Editing a nanobody against Immunity protein 50

An arginine projects from a loop near the start of Immunity protein 50, a protein from Bacillales, offering a binder both a positive charge and a long side chain to lie against. Lysines and hydrophobic patches complete the site, which is the target here for a 122-residue nanobody. All structures and binding outcomes below come from computational prediction, not measurement.

Target sequence: MWCEFLQRNKFLSSLYAGEVPKLLNVRMAEIKLSDDGRKFTVFFNMPRFADIPPSKWISLGYNTVFVELAFVDITEIMIKSSGGKYRGNIEIQKNEDGKFEVCISGTVEINLTADFGIVKEVTGYISETPE

Starting nanobody: QVQLVETGGGLVQPGGSLRLSCTASGFTFSSYYEYWVRQAPGKGLEWLSGIDLDDNDPSYARSVKGRFTISRDNAKNTLYLQMNSLQPDDTAVYFCVKDTFDEEEGEEEEYWGQGTQVTVSS

In silico complex, binder last:
Amino acid sequence: MWCEFLQRNKFLSSLYAGEVPKLLNVRMAEIKLSDDGRKFTVFFNMPRFADIPPSKWISLGYNTVFVELAFVDITEIMIKSSGGKYRGNIEIQKNEDGKFEVCISGTVEINLTADFGIVKEVTGYISETPE
Amino acid sequence: QVQLVETGGGLVQPGGSLRLSCTASGFTFSSYYEYWVRQAPGKGLEWLSGIDLDDNDPSYARSVKGRFTISRDNAKNTLYLQMNSLQPDDTAVYFCVKDTFDEEEGEEEEYWGQGTQVTVSS
Repeated sequence: MWCEFLQRNKFLSSLYAGEVPKLLNVRMAEIKLSDDGRKFTVFFNMPRFADIPPSKWISLGYNTVFVELAFVDITEIMIKSSGGKYRGNIEIQKNEDGKFEVCISGTVEINLTADFGIVKEVTGYISETPE
Repeated sequence: QVQLVETGGGLVQPGGSLRLSCTASGFTFSSYYEYWVRQAPGKGLEWLSGIDLDDNDPSYARSVKGRFTISRDNAKNTLYLQMNSLQPDDTAVYFCVKDTFDEEEGEEEEYWGQGTQVTVSS
């Protein structure tokens, strides 16, 4: 479970029956490297909509779950991007030293190690091209 | 209307200590994650420390690990930040944040305090 060790994961987990979907071939709307390279943020659509959406989301006709993750106190990061729309796999593991290892592969390649990982925000919206 | 009130800020000399407190005003609510952030003059928000209330497992930013300690008094629904070995670059406004989870709506809400000034100066 990729989100198991992330802080603030409770709302995200509540949206899905059983396990939260693996992040395979997800559309990443934005990546950010900030704070003098110490913070990495990724914004993406979940690969499928919520199994147990909030009643408000149903009322609003939402069909897409949008997630912001942040990784902080980065020890090392590599980013290789050719431009264009970002799409790929996101793998998140916590190693035996208690650090996060994040690997993004696809139309953008990212490898990082960070001390701390958190679900910054989970929202719904209407996408004309849902995942 | 819920308001969070931070107390315990002030002026302290380098090497000193302060303990910040954060208490809800109005009525009690259940939160699942509580944390401290600060904003130094002319800078953005910096996350410092957070605590997951389900397993009482604190986390710390590298800049404060070993110097700051987050804790809760569950009976008083109060969040604390013990700050030791303070230095001039710890000068900032410190905010507490409490996240709630509405199980029926499946929504998170963040409640922020007004902030308390901490100034570390000779």

Numbering runs sequentially along each chain, without an antibody scheme. At the start, that arginine, the target's Arg8, forms salt bridges with the binder's Asp99, Glu108 and Glu110 in CDR3, the third binding loop. Every edit is made to the nanobody, and each variant is compared with the working design, the best so far, which is initially the starting nanobody.

What happens with Y32D in CDR1 and G106H in CDR3?

Prediction: The pair is predicted to weaken binding. The binder's Tyr32 rests against target Lys10, while its Gly106 grazes target Phe11 and Pro54. Aspartate gives up the aromatic surface, and histidine adds a ring where room may be limited. The variant cannot be placed reliably on the target, so its new contacts are unknown.

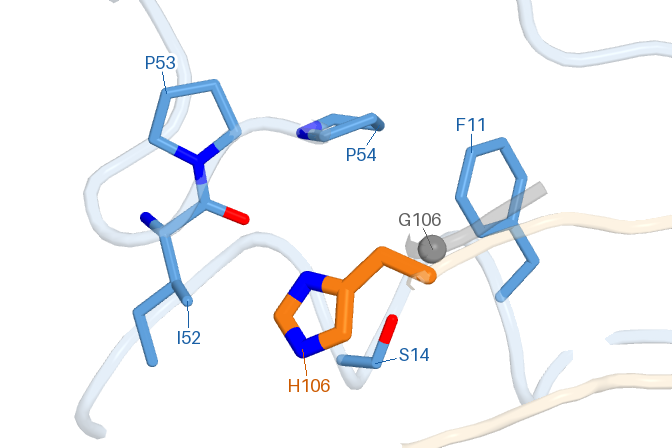
G106H is shown with the old residue in gray, the new side chain in orange and target residues, including Phe11 and Pro54, in blue. Here and below, any dashes link polar atoms that lie close in one sampled model; the text goes by what most predictions agree on, which may be fewer bonds.

How does the design respond to Y33I in CDR1 with G106V?

Prediction: These edits are predicted to diminish binding sharply. The binder's Tyr33 lies against target Gln7, Arg8 and Ile118, spanning a loop and a strand. A shorter, branched isoleucine may not cover that distance, though no dependable pose emerges and the valine could share the blame.

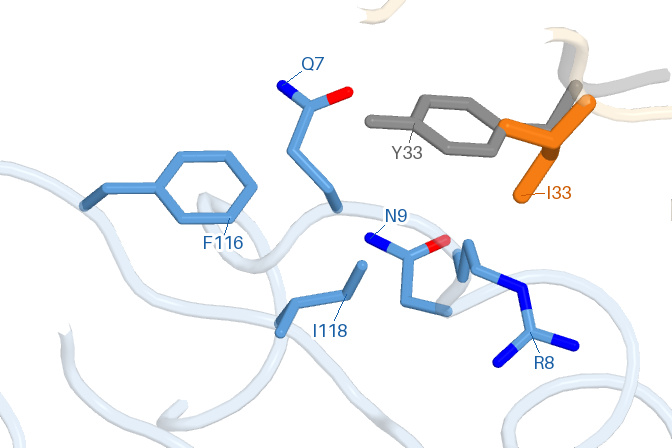
Y33I is overlaid on the working design's pose beside target Gln7, Arg8 and Ile118.

What follows from D54Q in CDR2 and D99E in CDR3?

Prediction: Together they are predicted to weaken binding. The binder's Asp54 forms a salt bridge with target Lys10, as its Asp99 does with target Arg8. Glutamine removes one charge and glutamate moves the other outward. Either might matter, but the variant's placement is too uncertain to tell.

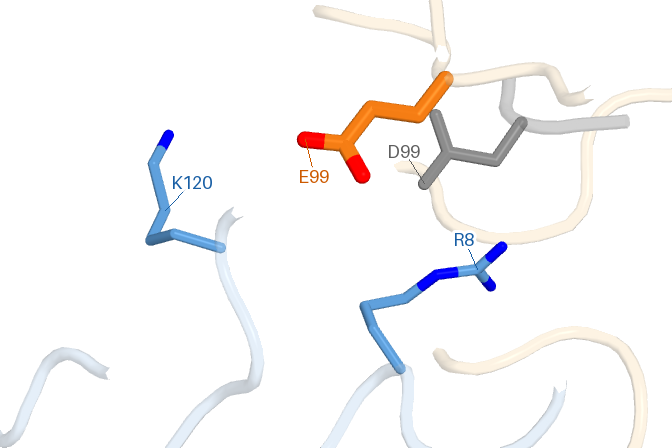
D99E appears with target Arg8 and Lys120.

What if D99E is paired with F101S, also in CDR3?

Prediction: This combination is predicted to weaken binding greatly. The binder's Phe101 sits against Lys10 and Phe11 on a target helix, and a small polar serine offers little of that hydrophobic surface. Losing the ring is a plausible cause, with no trustworthy pose to confirm it.

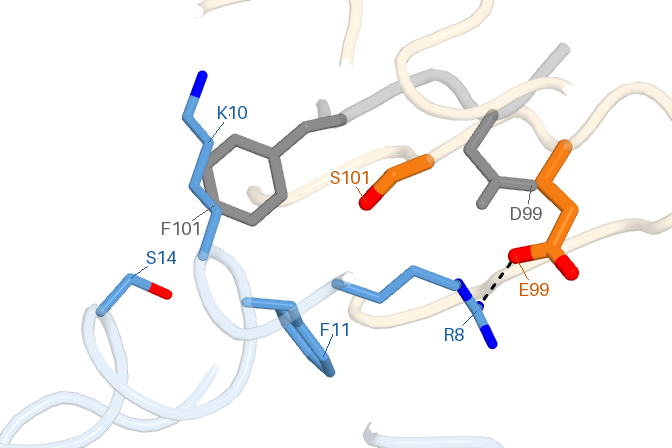
D99E and F101S are drawn near target Arg8, Lys10 and Phe11.

How do Y32I, D54S and G106I, one in each CDR, affect binding?

Prediction: They are predicted to diminish it severely. The binder loses both the ring and the acid that meet target Lys10, and gains a branched side chain in place of glycine. No convincing complex is modelled, and the effects cannot be separated.

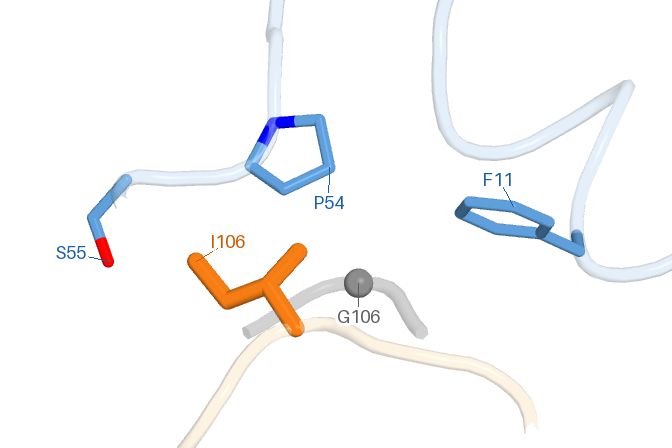
G106I is superimposed on the working design's pose near target Phe11, Pro54 and Ser55.

What comes of Y33T with G106Y?

Prediction: The two edits are predicted to weaken binding markedly. Threonine is probably too short to replace tyrosine against target Gln7, Arg8 and Ile118, while the new ring may crowd target Phe11 and Pro54. Without a reliable pose, both remain inferences.

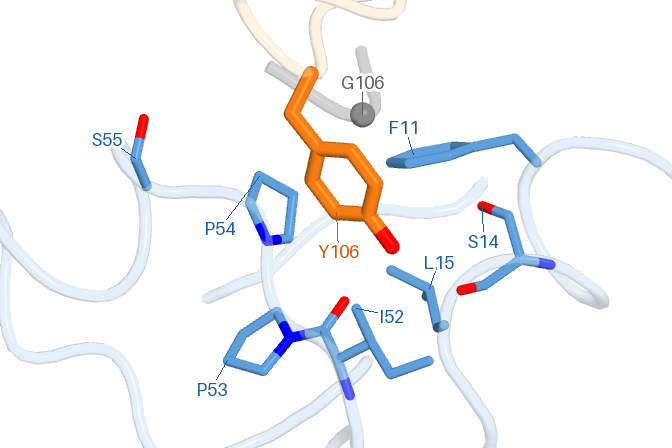
G106Y is laid onto the working design's pose among target Phe11, Ile52 and Pro54.

Where do D99Q and G106L, both in CDR3, leave the design?

Prediction: They are predicted to diminish binding substantially. Glutamine can form hydrogen bonds but cannot keep the salt bridge to target Arg8. Leucine restricts a backbone that glycine leaves flexible, which might reshape the loop. The new contacts cannot be assigned with confidence.

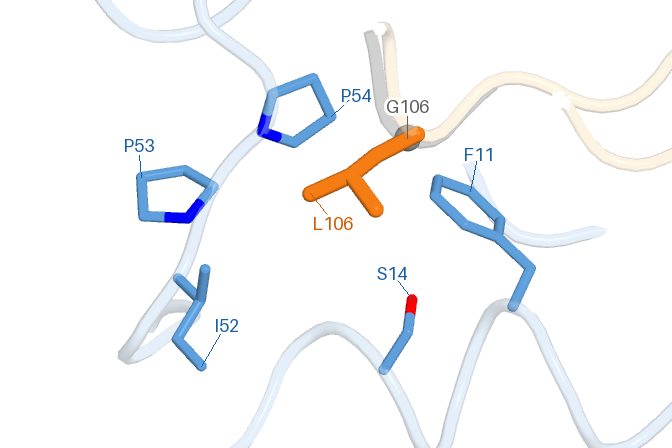
G106L is shown beside target Phe11, Pro53 and Pro54.

What is the effect of larger rings, through Y33W and F101W?

Prediction: Enlarging both is predicted to weaken binding. The original rings meet the target around Arg8 and Phe11, respectively. Tryptophan keeps their aromatic character but may fit less well, an idea the uncertain pose leaves untested.

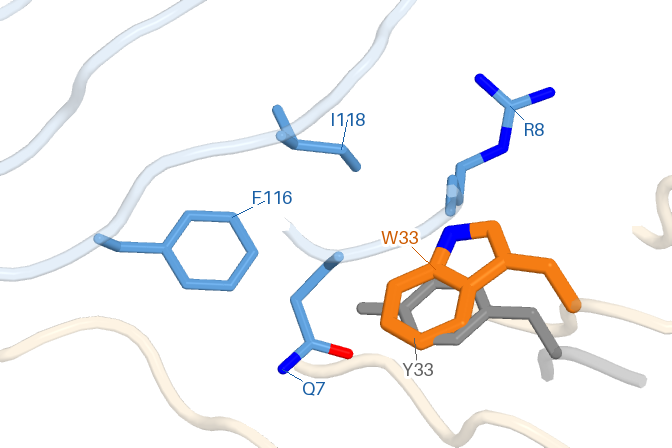
Y33W appears with target Gln7, Arg8, Phe116 and Ile118.

How does Y33W fare alongside its neighbour Y32P?

Prediction: This pairing is predicted to weaken binding drastically. Proline removes the ring that meets target Lys10 and constrains the backbone, possibly shifting the adjacent tryptophan away from target Arg8 and Ile118. No clear binding arrangement is found.

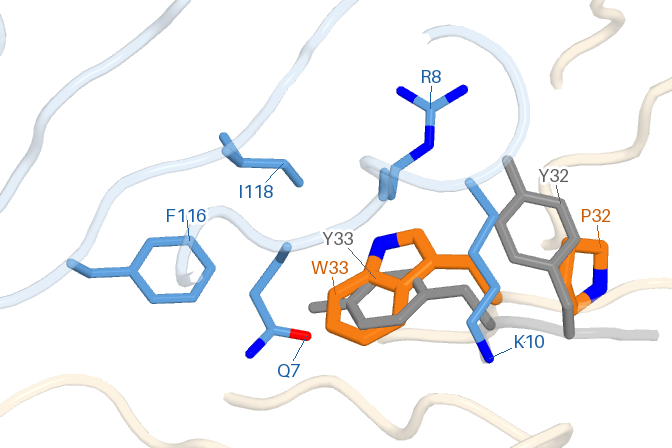
Y33W and Y32P are drawn with target Arg8, Lys10 and Ile118.

What results from Y33A combined with D99N and E104L in CDR3?

Prediction: The set is predicted to diminish binding greatly. Alanine removes a ring and asparagine a charge, both from around target Arg8. The binder's Glu104 only brushes target Ser55, so its replacement seems a less likely cause, although the variant has no dependable pose.

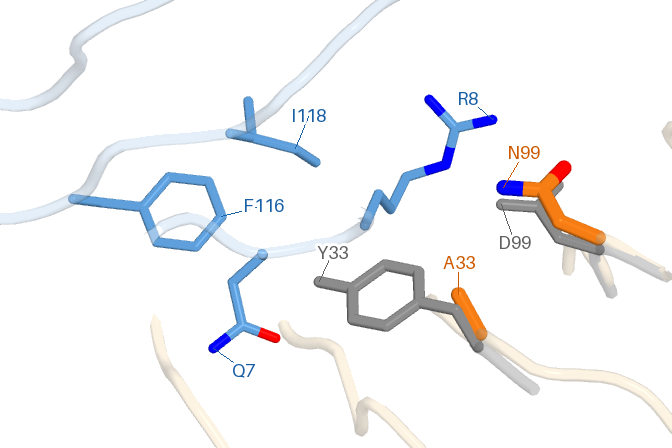
Y33A and D99N are overlaid on the working design's pose near target Gln7, Arg8 and Ile118.

What do the adjacent CDR3 edits G106W and E107W do?

Prediction: They are predicted to weaken binding severely. The binder's Glu107 pairs with target Lys56, a salt bridge that tryptophan cannot make. Neighbouring bulky rings may also be hard to accommodate, but where they would sit is unresolved.

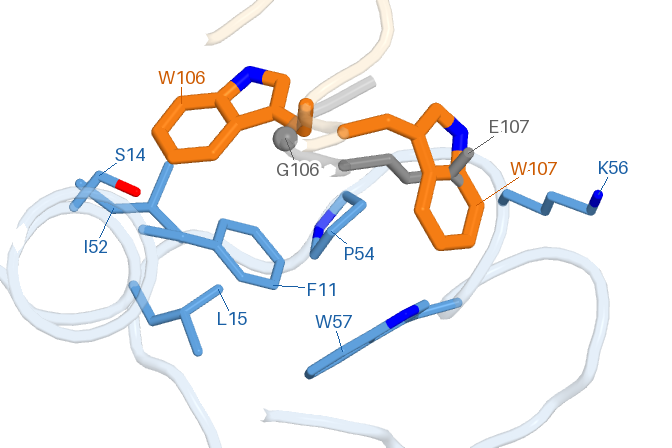
G106W and E107W appear among target Phe11, Pro54, Lys56 and Trp57.

What happens when Y32D joins the CDR3 edits E104D and E108M?

Prediction: The three are predicted to boost binding greatly, and this variant becomes the working design. Where the binder's Tyr32 leans on target Lys10, Asp32 forms a salt bridge with target Arg8. The binder's Met108 gives up glutamate's bridge to that arginine and lies against target Phe11, Glu121 and Val122, where an uncharged, flexible chain plausibly fits better than an acid. Its Asp104 only skims target Lys56. Elsewhere, target Lys120 gains a hydrogen bond from binder Tyr35 and a salt bridge from binder Glu110. No single edit can take the credit, but the earlier setback with Y32D now looks more likely to involve G106H.

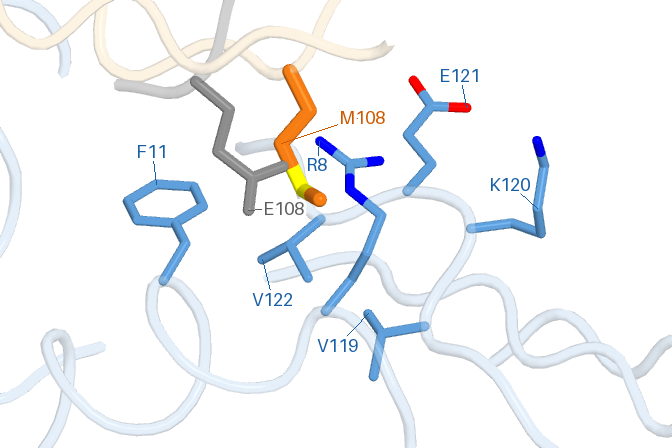
E108M is shown with target Arg8, Phe11, Glu121 and Val122.

How do Y33I, D54E and E110D, spread across the CDRs, change things?

Prediction: They are predicted to diminish binding sharply. The binder's Tyr33 now covers target Arg8, Phe116 and Ile118, whereas Ile33 reaches only target Gln7. Its Glu54 keeps the bridge to target Lys10, but its Asp110 switches from target Lys120 to Arg8, and its Asp32 loses the bridge there. The lost aromatic packing probably contributes, in keeping with the other replacements of that tyrosine.

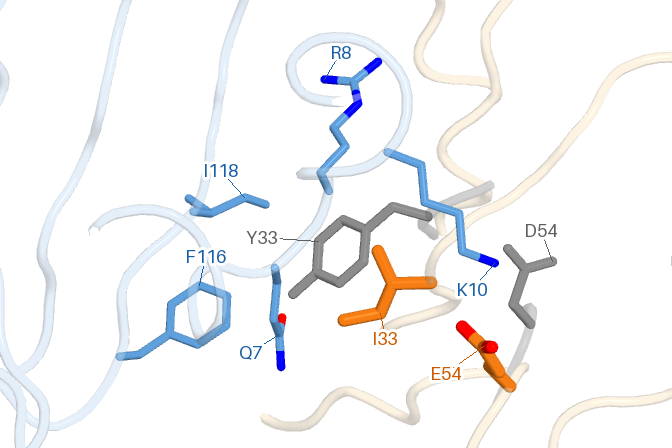
Y33I and D54E are drawn beside target Gln7, Arg8, Lys10 and Phe116.

What is the outcome of D32T with G106V?

Prediction: These edits are predicted to weaken binding substantially. Threonine lacks the charge that pairs with target Arg8. The binder's Gly106 now makes a backbone hydrogen bond to target Trp57, and valine may disfavor the loop shape this requires. The variant cannot be positioned reliably.

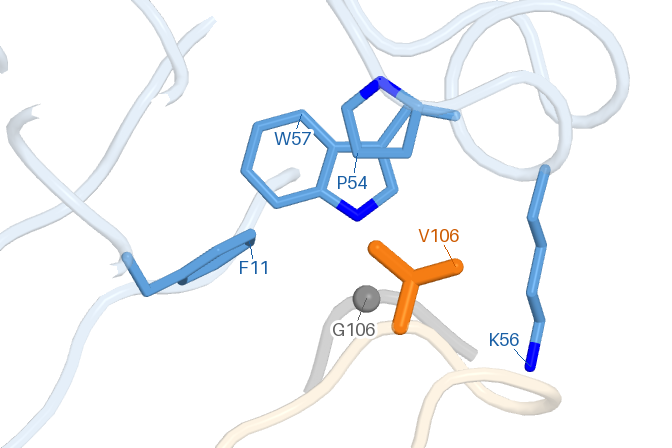
G106V appears near target Phe11, Pro54, Lys56 and Trp57.

What if Y33W comes with the CDR2 edits D52N and D54H?

Prediction: The combination is predicted to diminish binding markedly. The binder's Trp33 keeps the tyrosine's packing partners, and its Asn52 turns a glancing contact with target Gln7 into a hydrogen bond. However, its His54 loses aspartate's salt bridge and packing with target Lys10, and its Asp32 no longer bridges to target Arg8. Removing acids beside this basic patch may cost more than the new contacts repay.

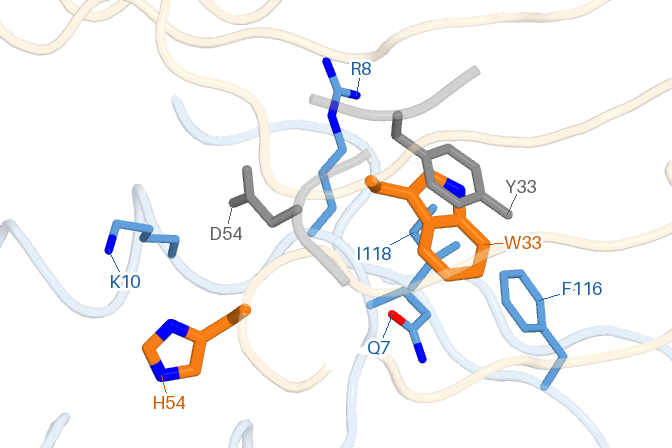
Y33W and D54H are shown with target Arg8, Lys10, Phe116 and Ile118.

How does the design respond to D99S and F101Y in CDR3?

Prediction: The pair is predicted to strengthen binding, and both edits enter the working design. The binder's Ser99 scarcely reaches target Arg8, giving up aspartate's packing and salt bridge, while its Tyr101 keeps a ring against target Phe11. Binder Asp52 gains a hydrogen bond to the backbone of target Arg8, and binder Asp104 bonds backbone to backbone with target Ser55 and Lys56. With the binder's Asp32 already paired to the arginine, an acid at position 99 may be dispensable, though neither edit is tested alone.

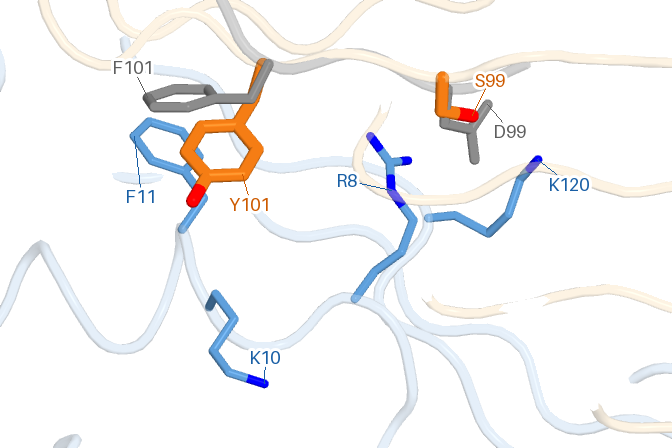
D99S and F101Y appear with target Arg8, Lys10, Phe11 and Lys120.

What follows from E103L and E110D in CDR3?

Prediction: They are predicted to leave binding about the same, so the working design stands. The binder's Glu103 grazes target Pro54, whereas Leu103 settles against target Phe11. Its Asp110 trades target Lys120 for Arg8, while its Asp32 loses a salt bridge and its Tyr35 and Asp52 lose hydrogen bonds. Added packing may offset these polar losses.

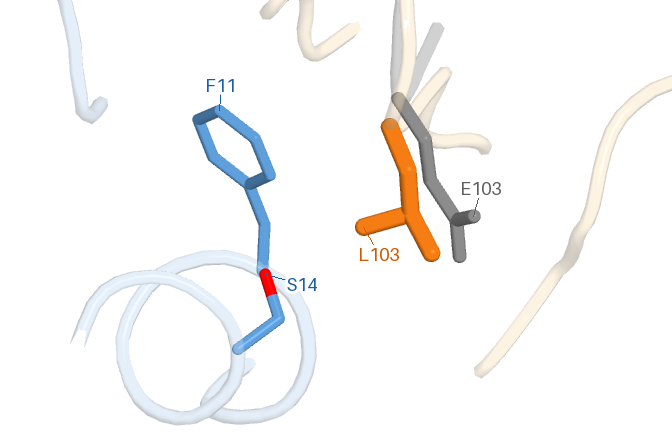
E103L is drawn beside target Phe11 and Ser14.

What comes of D32W in CDR1 and D104H in CDR3?

Prediction: Together they are predicted to weaken binding greatly. The binder's Trp32 lies against target Arg8 and Lys10 with no salt bridge, while its His104 retains the backbone pairing with target Ser55 and Lys56. Target Lys120 loses its bonds to binder Tyr35 and Glu110. Similar losses are tolerated in the previous variant, so the contacts do not fully explain this drop.

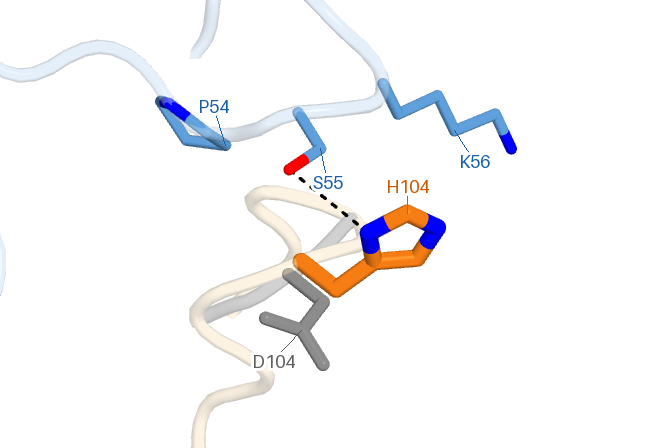
D104H is shown with target Pro54, Ser55 and Lys56.

The best design overall carries Y32D, D99S, F101Y, E104D and E108M. Together these edits are predicted to strengthen binding greatly over the start, with moderate confidence in the modelled interface.

Final nanobody: QVQLVETGGGLVQPGGSLRLSCTASGFTFSSDYEYWVRQAPGKGLEWLSGIDLDDNDPSYARSVKGRFTISRDNAKNTLYLQMNSLQPDDTAVYFCVKSTYDEDEGEMEEYWGQGTQVTVSS

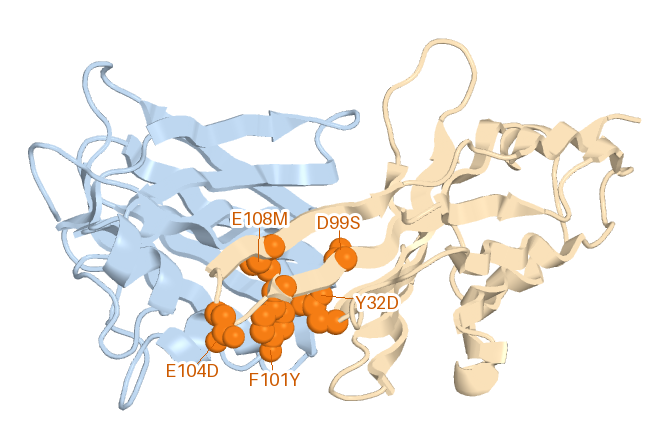
The whole final complex shows the target in pale blue and the binder in pale orange, with side chains that differ from the start as orange spheres.

The predictions favor well-placed acids facing this target's basic residues: binder Asp32 at target Arg8, binder Asp54 and Asp55 at target Lys10, binder Glu105 and Glu107 at target Lys56, and binder Glu110, alongside Tyr35, at target Lys120. Placement seems to matter more than total charge, since the best design has a small serine at position 99 and a hydrophobic methionine at 108.

They also favor single aromatic rings at binder position 33, against target Arg8 and Ile118, and at binder position 101, against target Phe11. In the unedited framework, Trp47 covers target Phe116 and Arg62 pairs with target Asp115, while the backbone of binder residues 104 to 106 bonds along the target helix from Ser55 to Trp57.

Because edits always come in combination, the cautions are inferences. The predictions argue against replacing the binder's Tyr33, giving its Gly106 a larger side chain, stripping the ring from position 101, or removing the acids at positions 32, 54 and 107.